A methionine on a helix, next to a stretch of β-strands, marks the site we are considering on a BLUF domain-containing protein from Aureimonas. Facing it is a helical minibinder of 75 residues. Every structure and outcome here comes from computational prediction, and no binding has been measured.

The target sequence: MLIRLTYASLLAHDCGPTCINDIVALSAPANQSRGITGVLAVDGERVLQILEGPKEAVVQLYEHIRKDDRHHGVVELDRAIIKAPHFEAWGMVKRSMADAVMLSETL

The starting binder: PSMEEIIMRSLDKFHSFRIPLVELGTPEGLEALKLLHSSMKNLHKFAKEQGVSEKNLKEMERKIKDVEDIIKALQ

This is the structural model for those sequences.
């Protein structure tokens, strides 16, 4: 069963661009091997991420993300069952949050 | 779905995010609400460029105003 999970957070003060890349699945090849794809949108210190993949893998990754000290104020915004992923490959993207959400709604 | 349908679904999705953000009740939630509001305004600009109907543009404006009012109340 595939799901899409959307969350928002705030980056810690000392979290620059390299830190952002490390927070989530983009620096974790094991997450990619588990079929997790997604998009990350950043505006200053504010983050929105959309994760797609097998429910168990996505939920497990999200629990690790929630415990990561490099950001705070993590809030789950949405969770939905999906038939197919919208993101073919993991992209660290400099997308607007509007673009990220629109991509998630194309099906 | 048409581009207009995708845009309207996306605006509705952003609007729905206000609920967990308000419930969080923290400064972080307020910052995320501000980001939400900015993102909705960007989507509204894109909607105008794509020729979204006046009816739907007004609906978008109503939801954007709702989030704006929430932010003002929490500041």
């Amino acid at each position: 069963m595939l799901i899409r999970l959307t969350y928002a957070s705030l980056l810690a003060h000392d979290c620059g661009p390299t830190c952002i890349n490390d927070i989530v699945a983009l620096s974790a090849p094991a997450n990619q091997s588990r079929g997790i794809t997604g998009v990350l949108a950043v505006d200053g210190e504010r983050v929105l991420q959309i994760l797609e993949g097998p429910k168990e893998a996505v939920v497990q990754l999200y629990e690790h993300i929630r415990k990561d000290d490099r950001h705070h104020g993590v809030v789950e915004l949405d969770r939905a069952i999906i038939k197919a992923p919208h993101f073919e490959a993991w992209g660290m993207v400099k997308r607007s949050m509007a673009d990220a959400v629109m991509l998630s709604e194309t099906l | 779905p048409s581009m207009e349908e995708i845009i309207m679904r996306s605006l509705d999705k952003f609007h729905s995010f206000r609920i967990p953000l308000v419930e969080l009740g923290t400064p972080e939630g307020l910052e995320a609400l501000k980001l939400l509001h900015s993102s909705m305004k960007n989507l509204h600009k894109f909607a105008k460029e794509q020729g979204v109907s006046e009816k739907n543009l007004k609906e978008m404006e109503r939801k954007i105003k709702d989030v704006e009012d929430i932010i003002k109340a929490l500041q």

Each variant makes one mutation in the best design so far, and only a predicted improvement is carried forward.

## E28→D

Binder E28, in helix 3, rests against target L10, H72 and G73. True or false: shortening it to aspartate would improve on the starting design's predicted binding.

False, the two are predicted to tie, and E28 stays. The variant cannot be placed reliably on the target, so we cannot say whether aspartate keeps those contacts.

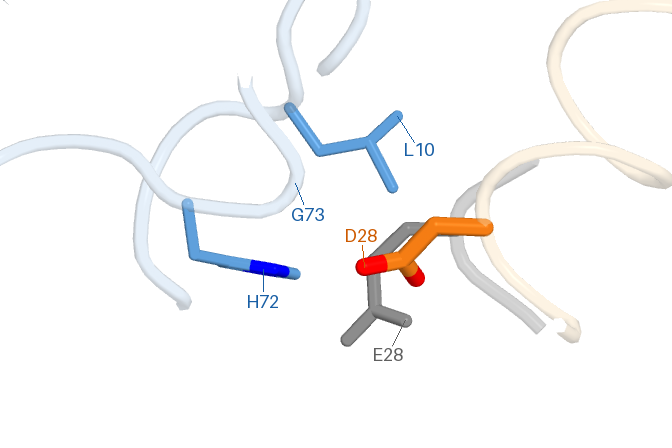
E28→D near target L10, H72 and G73, with the old side chain gray, the new one orange and target residues blue. The close-ups each come from a single predicted structure, whose polar contacts are dashed; the description keeps to bonds found in a majority of the models.

## L35→W

Further along helix 3, binder L35 touches target D43, R46 and M97. Which better describes the tryptophan variant, a stronger binder or a weaker one?

A far stronger one, by prediction, and W35 is carried forward. It keeps those neighbours, adds target A41, V47 and L48, and hydrogen-bonds to D43. The broad indole probably covers strand surface that leucine leaves open, while its NH offers a polar anchor. This apparently outweighs two losses: binder L21's contact with target V75, and binder E31's salt bridge to target R46.

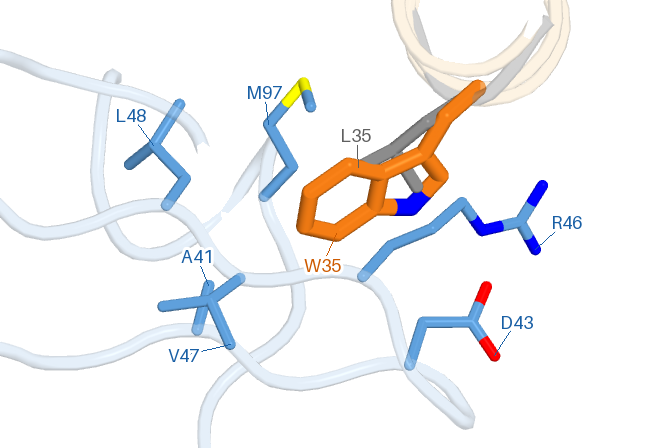
L35→W among target A41, D43, R46, V47, L48 and M97.

## P20→A

Binder P20 sits in the loop before helix 2, against target L77. Does replacing it with alanine hurt binding?

Yes, predicted binding suffers greatly, so P20 stays. Alanine still touches L77, and the contacts do not explain the loss. Proline restricts backbone rotation, so it may hold this loop in a useful shape.

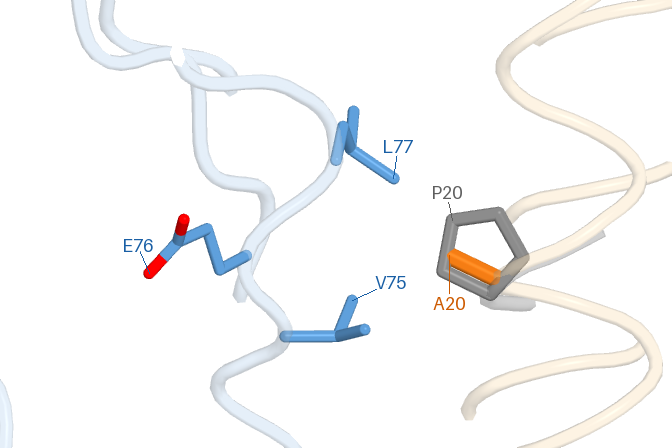
P20→A beside target V75, E76 and L77.

## F17→I

In the same loop, binder F17 lies against target T6 and L77. Should we expect isoleucine to enhance affinity or reduce it?

It is expected to reduce affinity sharply, and we keep F17. No dependable bound arrangement emerges for the variant. Both residues are hydrophobic, but a short, branched chain probably cannot span the strands as the flat ring does.

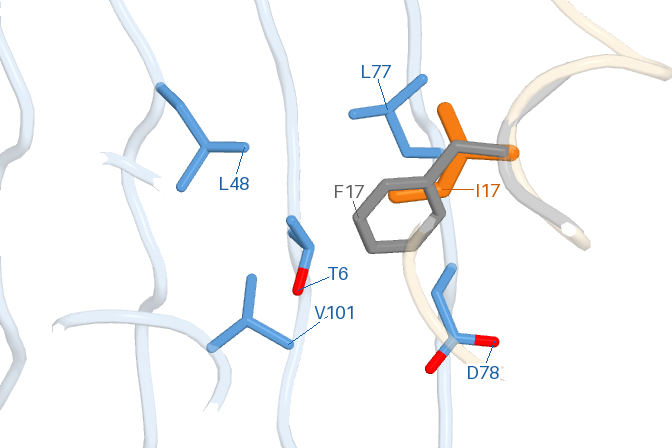
F17→I, laid onto the earlier design's pose, with target T6, L48, L77, D78 and V101.

## F14→M

Binder F14, in helix 1, meets the target helix at M97, A98 and V101. How would you classify methionine here: affinity-enhancing, affinity-reducing or neutral?

Affinity-enhancing in the prediction, so M14 joins W35. It touches the same residues, while binder S10 and F17 both gain contact with target V101. A flexible, slimmer chain may let its neighbours settle closer to the helix.

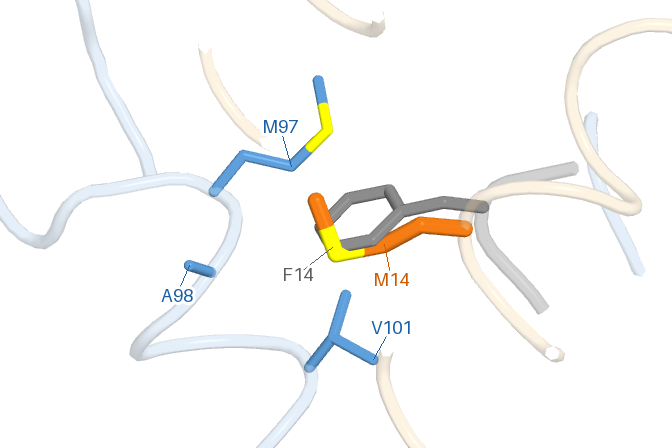
F14→M against target M97, A98 and V101.

## S10→W

One turn away, binder S10 now touches target V101 and M102. Is it fair to say that a tryptophan variant outperforms the best design so far?

No, it is predicted to bind far more weakly, and S10 remains. Its placement on the target is uncertain, but a plausible reason is that the two helices leave too little room for an indole.

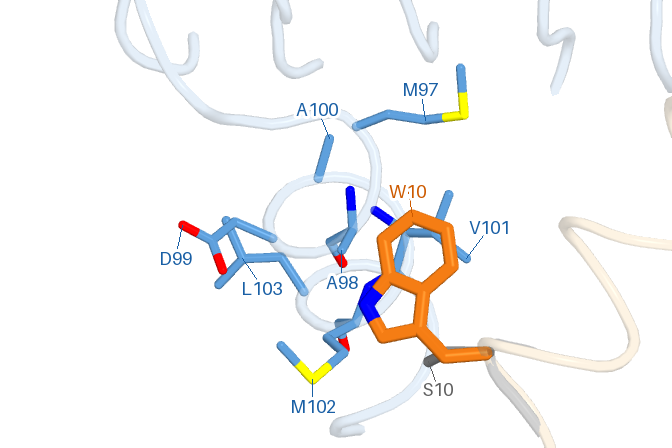
S10→W, overlaid on the earlier design's pose, with target residues M97 through L103.

## A32→L

Binder A32, in helix 3, makes no consistent contact with the target. True or false: leucine here would outperform the best design so far.

True, predicted binding improves, and L32 is kept alongside M14 and W35. Leucine reaches target A8, S9 and L10, probably filling space that alanine's methyl group leaves empty. Neighbouring binder E31 also gains contact with target L10 and R46, recovering its salt bridge to the arginine.

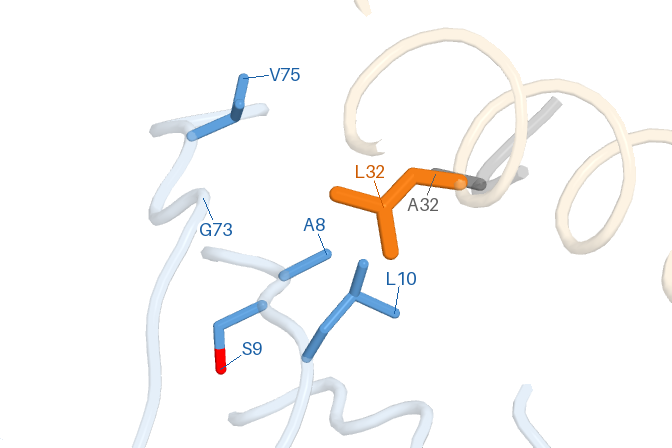
A32→L with target A8, S9, L10, G73 and V75.

## L43→E

Binder L43, later in helix 3, leans on target M102. Does glutamate make a stronger binder or a weaker one?

Neither, as modelled binding is about equal, and L43 stays. Glutamate touches target A98 as well as M102, while binder P1 loses target T106. Its methylene groups may supply enough packing to stand in for leucine.

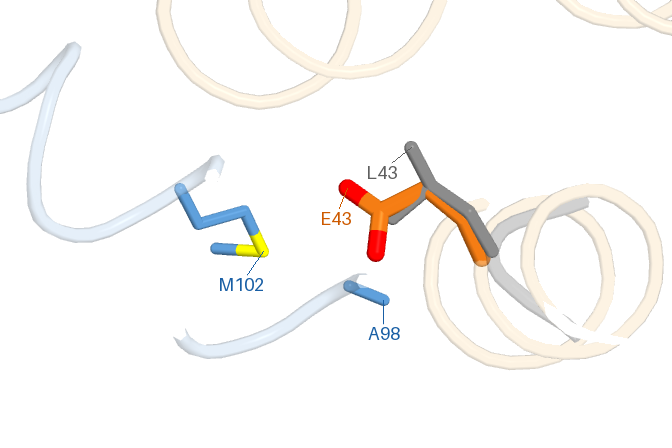
L43→E next to target A98 and M102.

## F46→R

Binder F46, a turn further on, also contacts target M102. Does arginine in its place hurt binding?

Yes, predicted binding weakens, so we retain F46. The new arginine forms a salt bridge with target D99 but gives up M102. A charge pair competing with water probably does not repay the loss of aromatic packing against methionine.

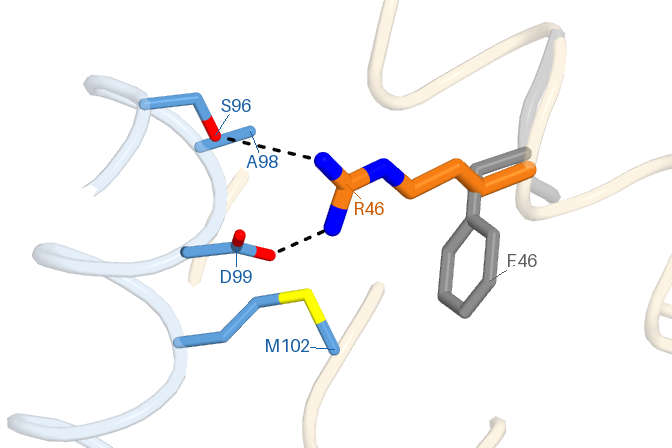
Binder F46→R near target S96, A98, D99 and M102.

## E31→L

Binder E31, in helix 3, touches target L10 and forms a salt bridge with target R46. Is leucine expected to raise affinity or lower it?

It is expected to do neither, and E31 stays. Leucine keeps L10 but loses the arginine altogether. The salt bridge may be worth little on balance, or hydrophobic contact may make up for it.

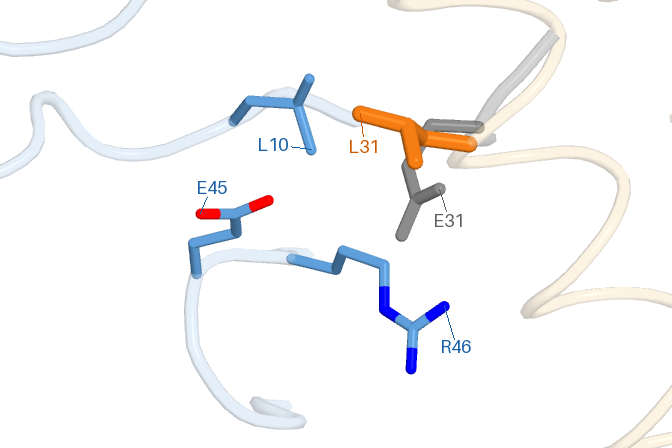
E31→L with target L10, E45 and R46.

## L32→M

Binder L32 covers target A8, S9 and L10. Would you class methionine as enhancing, reducing or neutral for affinity?

Neutral, as computed, so L32 remains. Methionine keeps A8 and S9 and trades L10 for target V75. This patch seems to accept either shape of sizeable hydrophobic chain.

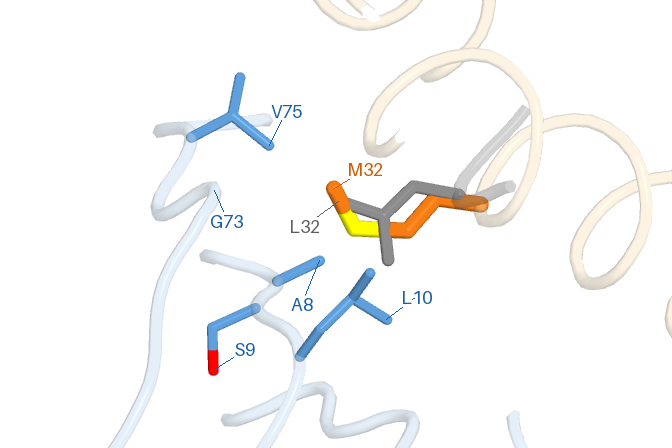
L32→M beside target A8, S9, L10, G73 and V75.

## K13→M

Binder K13, in helix 1, pairs its charge with target D78 and lies against V101. Can we say that the methionine variant outperforms the best design so far?

We cannot, since predicted binding is on par, and K13 stays. Methionine touches both residues without a salt bridge, and binder I6 gains contact with target E105. Lysine's long hydrocarbon stem, which methionine mimics, may be the useful part.

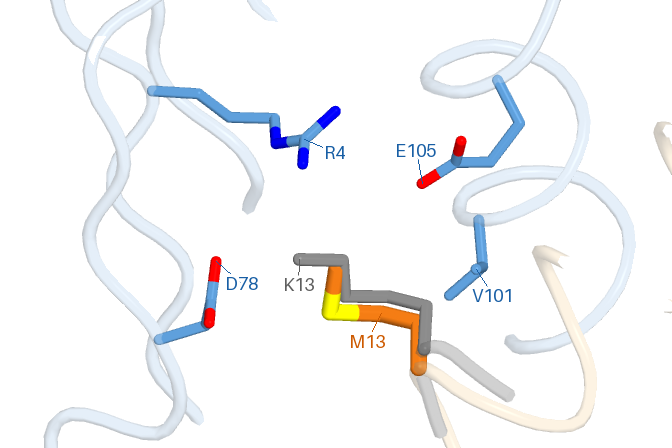
K13→M among target R4, D78, V101 and E105.

## E31→I

Return to binder E31, with its contact to target L10 and its salt bridge to target R46. True or false: isoleucine here would beat the best design so far.

False, the prediction is a tie, and E31 is retained. Isoleucine touches both residues but cannot pair charges. Taken with the leucine variant, this suggests that the position does not need an acid.

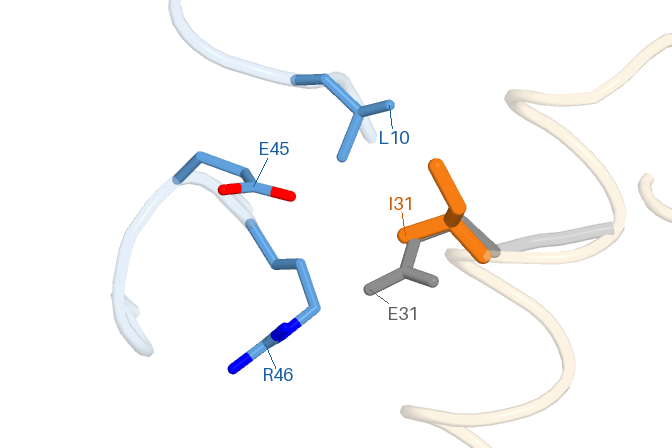
E31→I near target L10, E45 and R46.

## M14→V

Binder M14 nestles against target M97, A98 and V101. Which describes the valine variant, stronger binding or weaker?

Much weaker predicted binding, so M14 stays. Valine loses A98, and binder E31 and L32 both lose target L10, hinting at a wider shift. Since methionine also beats phenylalanine, the position seems to favor reach combined with flexibility. Valine's branching near the backbone also suits helices poorly.

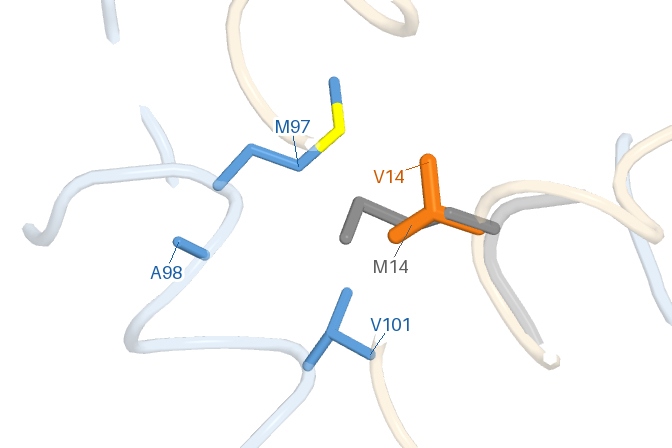
M14→V facing target M97, A98 and V101.

## I6→T

Binder I6, early in helix 1, touches target M102 and T106. Does the more polar threonine hurt binding?

No, modelled binding is essentially unchanged, and I6 remains. Threonine keeps M102 and contacts target E105 in place of T106. This position near the edge of the interface may be exposed enough to accommodate a hydroxyl.

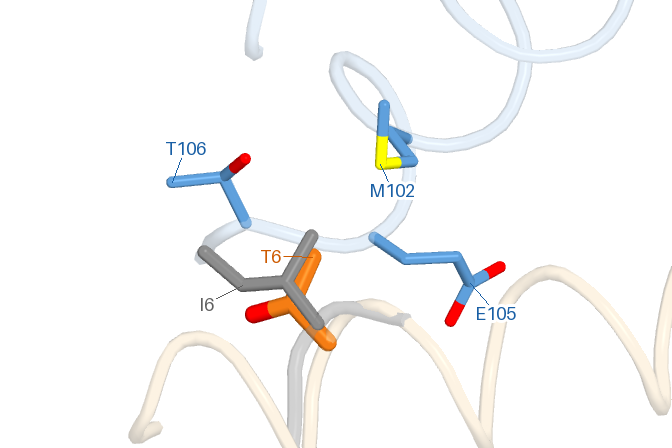
Binder I6→T with target M102, E105 and T106.

## S39→L

Binder S39, a turn beyond W35, touches target M97. Do you expect leucine to enhance affinity or reduce it?

The expected effect is a reduction, so S39 stays. Leucine still meets only M97, while binder E31 loses its packing against target R46. The extra bulk finds no new partner and may nudge helix 3 out of place.

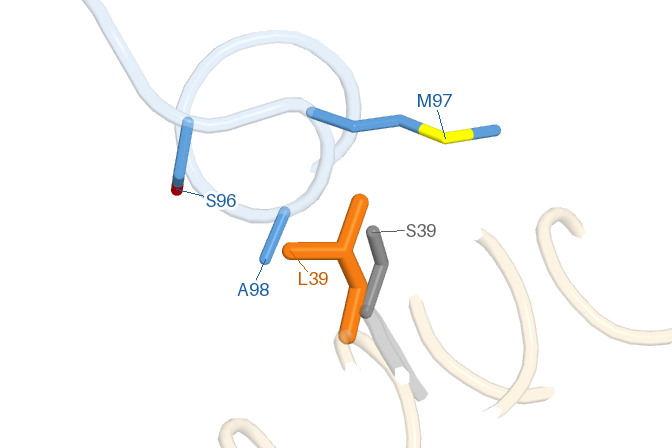
S39→L beside target S96, M97 and A98.

## S10→I

Consider binder S10 again, against target V101 and M102. Where does isoleucine belong: affinity-enhancing, affinity-reducing or neutral?

Strongly affinity-reducing, by prediction, and we keep serine. Isoleucine adds target A98, and binder K13 gains target E105. However, binder P1, R9 and M14 lose target T106, E105 and V101, respectively. As with tryptophan, crowding is a likely cause, with the larger residue disturbing the fit around it.

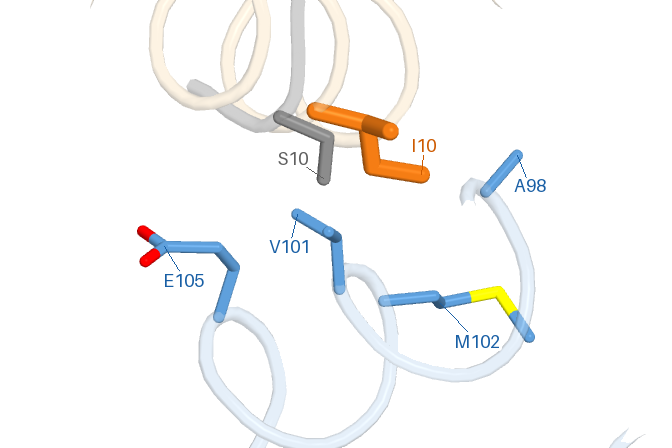
S10→I among target A98, V101, M102 and E105.

## R9→K

Binder R9, in helix 1, lies along target E105 and hydrogen-bonds to the backbone of target L107. Is it accurate to say that the lysine variant outperforms the best design so far?

No, their predicted binding is about level, and R9 stays. Lysine keeps E105 without the hydrogen bond, and binder P1 loses target T106. These peripheral contacts appear to add little.

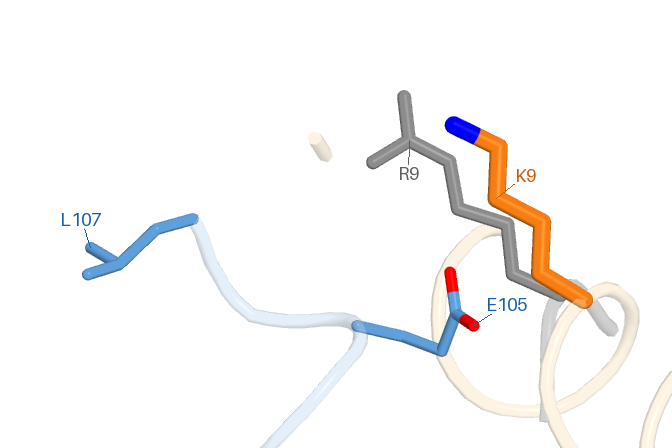
R9→K next to target E105 and L107.

## What does this target want?

The best design overall carries F14→M, A32→L and L35→W. It is predicted to bind far better than the start, and its interface is modelled with confidence.

Its sequence: PSMEEIIMRSLDKMHSFRIPLVELGTPEGLELLKWLHSSMKNLHKFAKEQGVSEKNLKEMERKIKDVEDIIKALQ

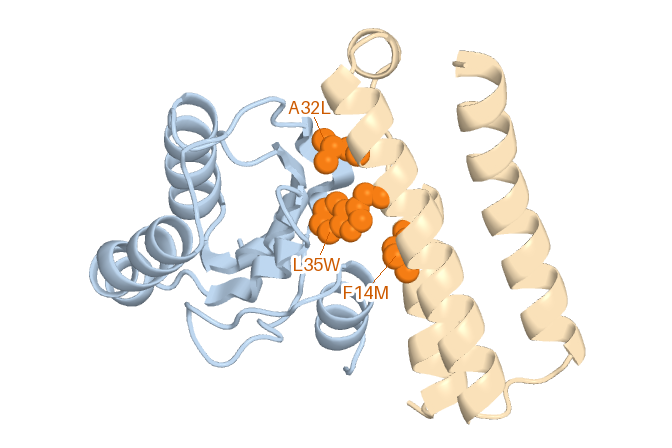
The whole final complex, with the target pale blue, the binder pale orange and side chains that differ from the start shown as orange spheres.

The predictions favor hydrophobic side chains matched in shape to each part of the site. Over the target's strands, they favor tryptophan at binder position 35, packing from V47 and L48 across to M97 and hydrogen-bonding to D43. Leucine or methionine at binder position 32 covers target A8 and S9. In the binder's loop, they favor the aromatic F17 over target T6 and L77, along with P20, perhaps for its backbone shape.

Against the target's helix, they favor a flexible methionine at binder position 14, meeting M97, A98 and V101, and phenylalanine at binder position 46, meeting M102. Small serines suit binder positions 10 and 39. Binder positions 6, 9, 13, 31 and 43 tolerate the substitutions tried, as does 28 with less certainty, and the salt bridges from 13 and 31 each appear replaceable.

By these predictions, a binder should avoid bulk at 10 and 39, short branched chains at 14 and 17, loss of the proline at 20, and trading the aromatic contact at 46 for a charge pair.